Mutating a minibinder against desulfoferrodoxin

Desulfoferrodoxin is a non-heme iron protein that helps anaerobic microbes remove superoxide.

Target sequence: MEEQKFYVCKHCGNMVASIKDSGVKITCCGEPMTLLEPGTVEASVEKHVPAVTYENGVVNVEVGSVLHPMEAEHYIEWVFLKTENGGHRKILKSGDEPKASFCLGEDKPMAVYAYCNLHGLWMAKI

Starting binder, 74 residues: FTLAAQIRWLQNVIEVIYAILARTAREIIEAEAAGNEERVRKLEREYRELQEELIRVQEKLIIVWEAYIRQRQA

The target's site ran from a loop and short helix bearing acidic E42 and E46, across hydrophobic V45 and V49, to a strand containing A51, T53 and E55, with S65 nearby. The binder's first helix covered the valines, its second faced E42 and E46, and its N-terminus lay against the strand. All structures and binding changes here came from a model's predictions, not from measurements. Each round mutated the incumbent, the best binder so far.

Round 1 made E46→Q and L50→H, and the complex was predicted to bind more tightly than the starting one. Binder E46 had placed a negative charge beside target E42, and glutamine kept the contact without the charge. Where L50 had only grazed target V45, H50 hydrogen-bonded to E42. Either change could have helped, and both were carried forward.

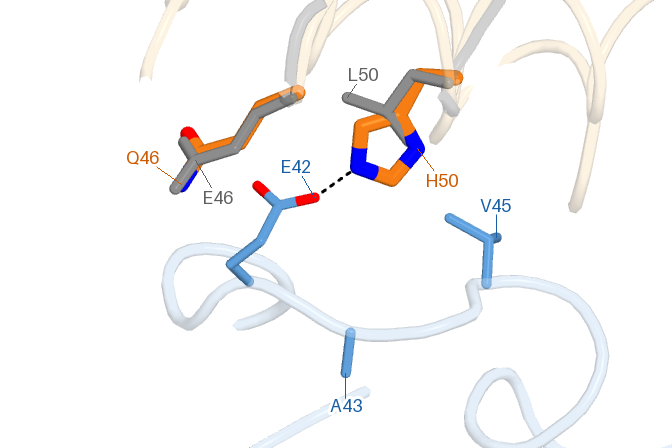
E46→Q and L50→H near target E42, A43 and V45, with old side chains gray, new ones orange and target residues blue. The close-ups each come from a single predicted structure, whose polar contacts are dashed; only those that persist from model to model count as bonds in the text.

In round 2, the I17→W, Q46→G variant was no different from the incumbent in predicted binding. Tryptophan rested on target V45 as isoleucine had, while glycine gave up target E42. New contacts with target A124 and K125 may have offset losses there and at binder V16. The incumbent stayed.

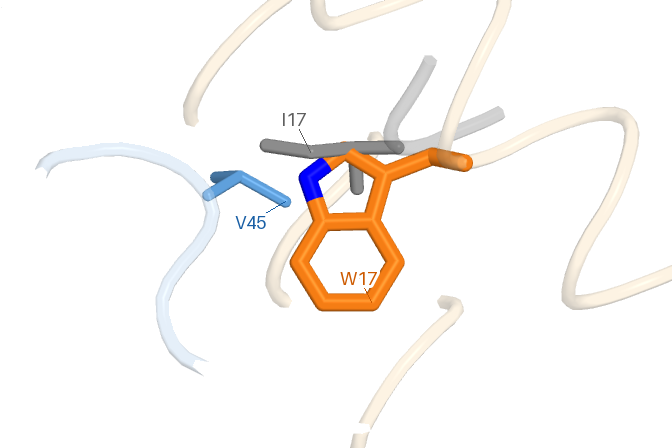
I17→W beside target V45.

As a result of V13→I and R23→V in round 3, much predicted affinity was lost. Binder V13 had sat against target V45 and V49, and R23 had hydrogen-bonded to the backbone of target G39. The variant could not be placed reliably, so crowding at position 13 and loss of the arginine's bond remained guesses.

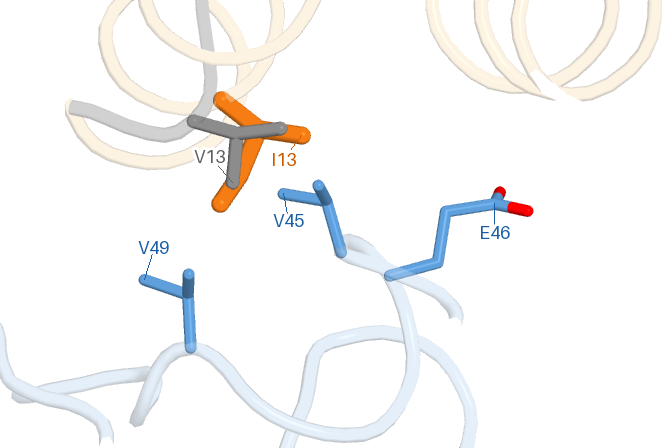
V13→I with target V45, E46 and V49.

Round 4 combined F1→M, V13→I, I20→T and R23→M, and the modelled complex bound far less tightly than the incumbent's. Binder F1 had covered the target strand, whereas I20 had made only glancing contacts. Again no dependable pose emerged. Both this round and the last introduced I13 and removed R23, casting suspicion on those changes without separating them.

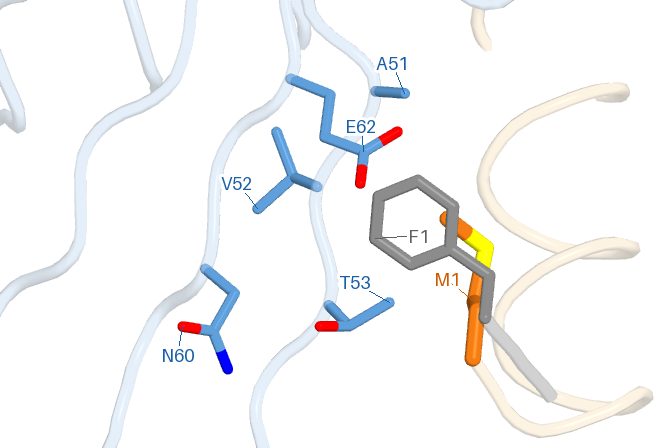
F1→M with target A51, V52, T53 and E62.

The W9→Y, H50→L variant of round 5 was a weaker predicted binder than the incumbent. Tyrosine occupied much the same patch as tryptophan, hydrogen-bonding to the target backbone at V49 and S65. Leucine, however, could not keep histidine's bond to target E42, a plausible cost, though the tyrosine may also have contributed.

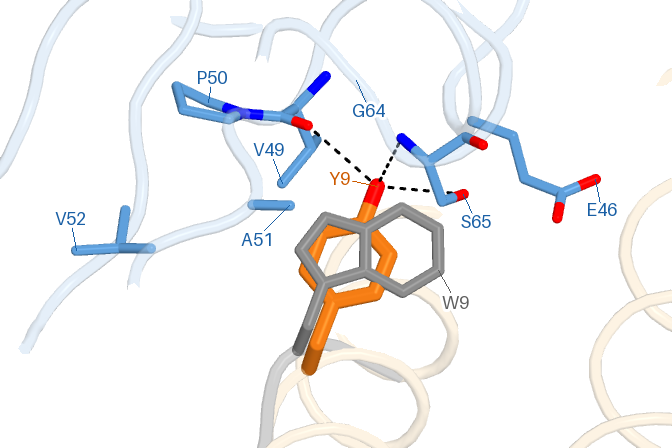
W9→Y among target V49, P50, A51 and S65.

With F1→I and Q46→K in round 6, predicted affinity was neither gained nor lost. Isoleucine surrendered most of phenylalanine's contact with the target strand, while lysine formed a salt bridge to target E42 and binder E15 formed another to target K125. Gains and losses may have cancelled, and neither mutation was kept.

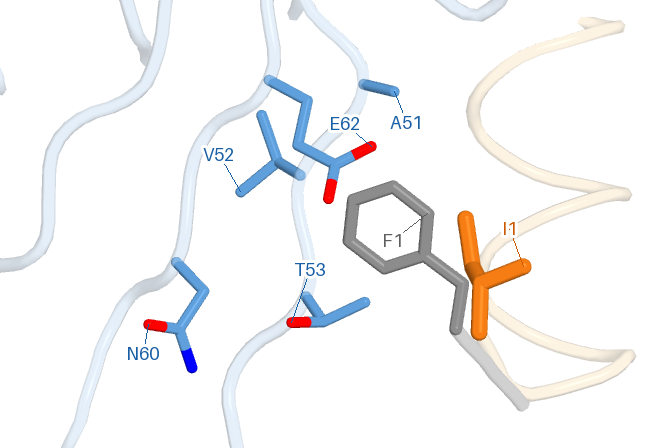
F1→I beside target A51, V52, T53 and E62.

Round 7 made T2→N and V57→H, and the complex was predicted to bind far more tightly than the incumbent's. Threonine had scarcely reached target E55, but asparagine hydrogen-bonded to it. Histidine likewise turned valine's packing against target E46 into a hydrogen bond. Each offered a donor to a carboxylate, which probably explained the gain, and the pair entered the incumbent.

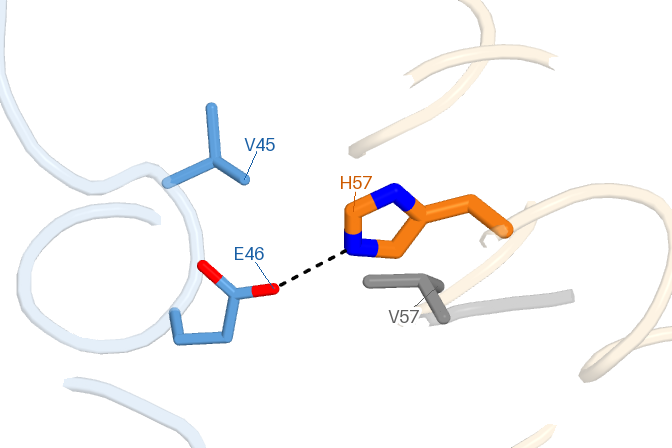
V57→H beside target V45 and E46.

In round 8, the F1→A, W9→Y variant was computed to be a much weaker binder than the incumbent. Alanine lost phenylalanine's hold on target A51, V52, T53 and E62, as might be expected of a lone methyl group. Tyrosine hydrogen-bonded to target S65 but lacked tryptophan's contact with target E46, and binder H57 lost its bond to that glutamate too.

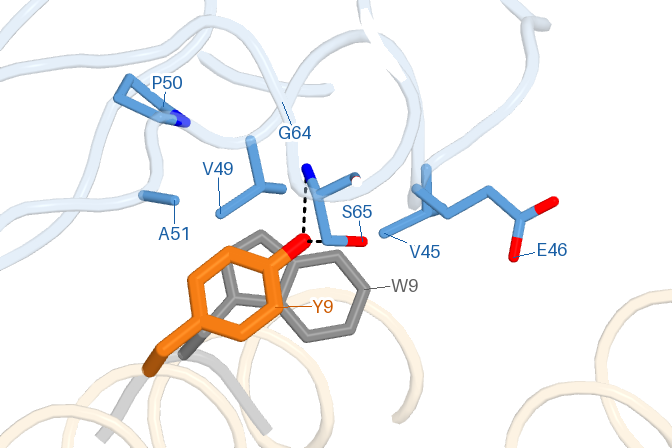
W9→Y with target E46, V49, A51 and S65.

As a result of F1→T and A5→Y in round 9, predicted affinity was lost. Tyrosine reached much farther than alanine, lying against target T53 and E55 and bonding to the backbone of Y54. That apparently did not repay the loss of binder F1's packing and of N2's bond to target E55.

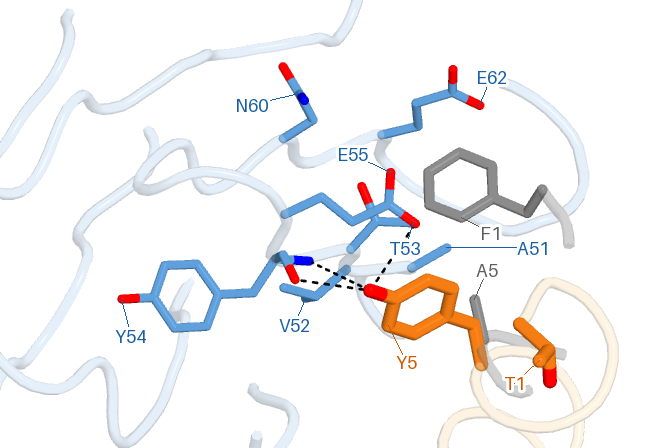
F1→T and A5→Y along target A51 to E55.

Round 10 tried F1→L and V13→S, and the modelled complex bound about as tightly as the incumbent's. Leucine retained contact with target A51 alone, and serine merely brushed target V45, where valine had packed against both V45 and V49. Neither original side chain therefore seemed indispensable, but the incumbent stayed.

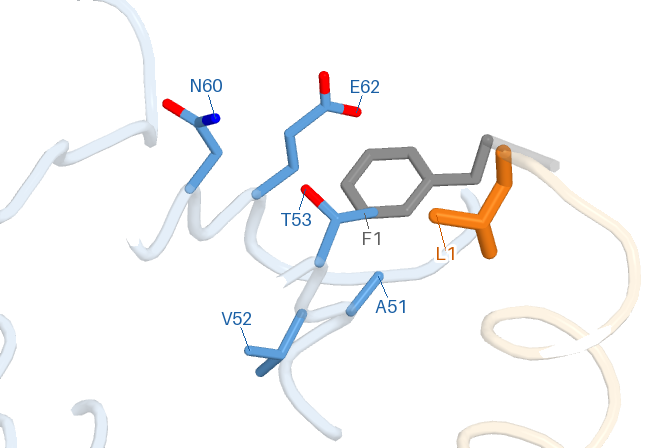
F1→L near target A51, V52 and T53.

The round 11 variant, with W9→H, L10→F, E49→K and H57→V, was a stronger predicted binder than the incumbent. H9 kept tryptophan's packing against target V49, A51 and S65 and hydrogen-bonded to S65, which F10 also reached where leucine had not. Binder position 49 had no steady contact before or after, though lysine might suit the acidic surroundings. V57 returned to simple packing against target E46. All four were carried forward, their separate contributions unknown.

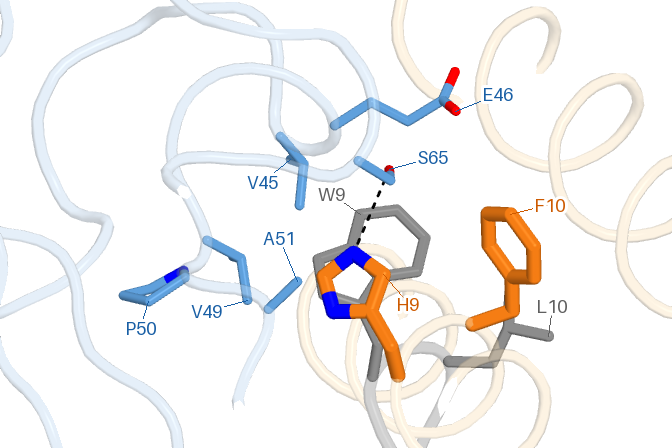
W9→H and L10→F near target V49, A51 and S65.

With I17→L and E53→M in round 12, predicted affinity fell sharply. Leucine preserved isoleucine's contact with target V45. Binder E53, despite lying near the like charge of target E46, had hydrogen-bonded to target S44 and the backbone of V45 and E46. Methionine kept only the V45 packing, so losing this polar network was the likelier cause.

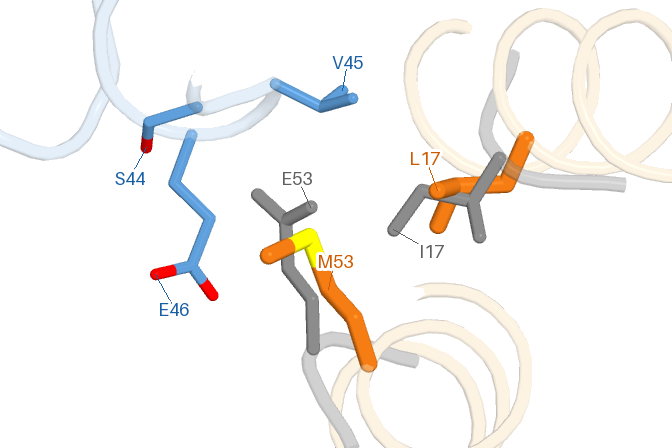
I17→L and E53→M beside target S44, V45 and E46.

Round 13 made R23→Q and Q46→F, and the complex was expected to bind less tightly than the incumbent's. The shorter Q23 lost arginine's bond to target G39. F46 still touched target E42, but binder H50 no longer did, suggesting that the bulky ring had disturbed its neighbour.

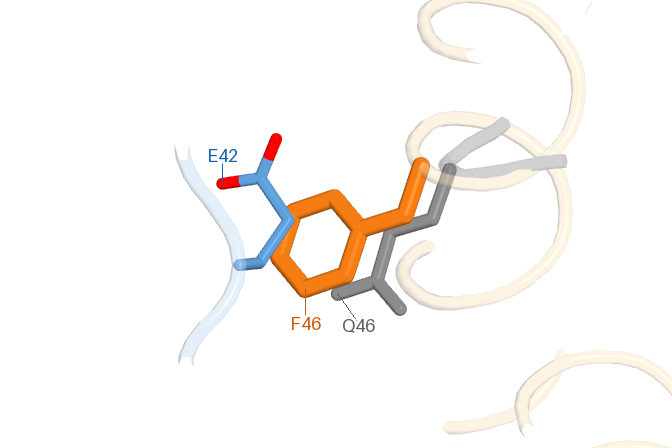
Q46→F beside target E42.

In round 14, the H9→Y, H50→L variant was a far weaker predicted binder than the incumbent. Tyrosine added hydrogen bonds to the target backbone at E46, V49 and S65, while leucine again forfeited the bond to target E42. A new salt bridge from binder K49 to E42 did not rescue the design.

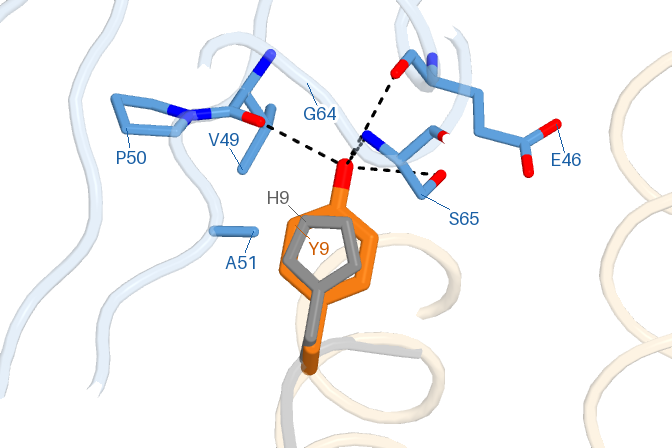
H9→Y among target E46, V49, P50 and S65.

As a result of F1→Q, N2→E, A5→I and K60→Q in round 15, much predicted affinity was lost. Isoleucine gained packing against target T53, but Q1 let go of the strand, E2 could not donate asparagine's hydrogen bond to target E55, and Q60 lost lysine's salt bridge to target E46. Binder R56 took over that bridge, evidently without making up the difference.

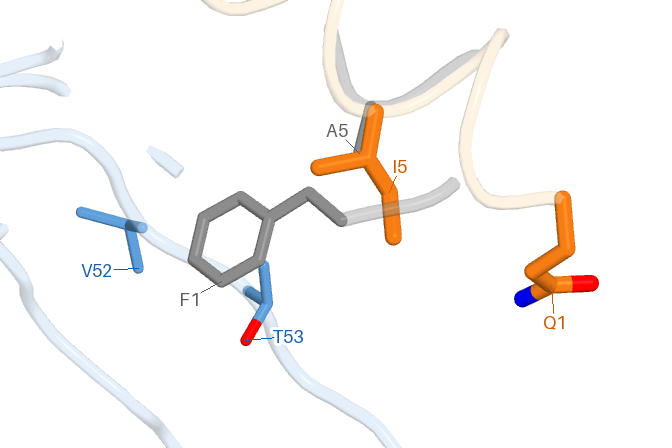
F1→Q and A5→I near target V52 and T53, with the old binder laid onto the new pose.

Round 16 made H9→Y and F10→L, and the modelled complex bound far less tightly than the incumbent's. Leucine lost phenylalanine's contact with target S65, while tyrosine again added backbone hydrogen bonds. The contacts did not readily explain so large a drop.

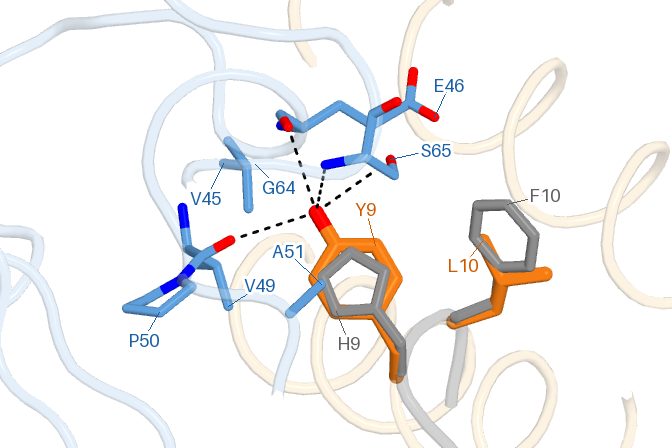
H9→Y and F10→L with target V49, P50, A51 and S65.

The best design overall came from round 11. It carried T2→N, W9→H, L10→F, E46→Q, E49→K and L50→H, had a confidently modelled interface, and was predicted to bind far better than the start.

Final sequence: FNLAAQIRHFQNVIEVIYAILARTAREIIEAEAAGNEERVRKLERQYRKHQEELIRVQEKLIIVWEAYIRQRQA

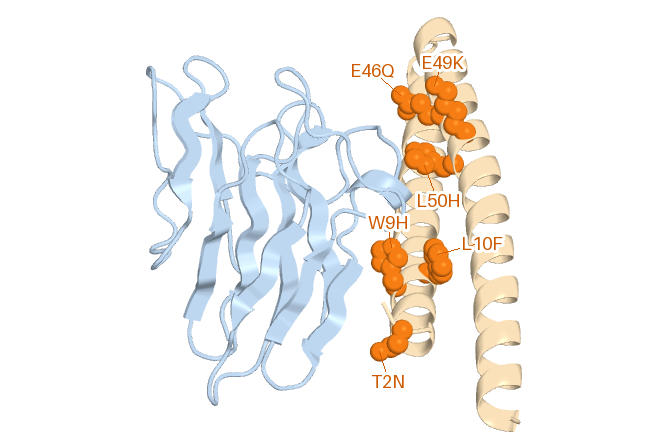
The final complex, with the target pale blue, the binder pale orange and side chains that differ from the start as orange spheres.

The predictions favored a hydrophobic middle with hydrogen bonds around it. Binder V13, V16 and I17 covered the target's V45 and V49 patch, I20 met target W122, and H9 and F10 together suited target S65. Binder position 1 did best with phenylalanine, leucine or isoleucine. The target's acids called for donors or positive charge from the binder: N2 for E55, H50 with a non-acidic neighbour at 46 for E42, and K60 for E46. Binder E53 and R23 supplied bonds to the target backbone that appeared worth keeping.

The predictions argued against small or polar residues at binder position 1, acids at 2 or 46, isoleucine at 13, nonpolar replacements at 23, 50 or 53, and tyrosine at 9, which appeared only in losing variants despite its hydrogen bonds. Because every mutation was tried alongside others, each preference remained an inference.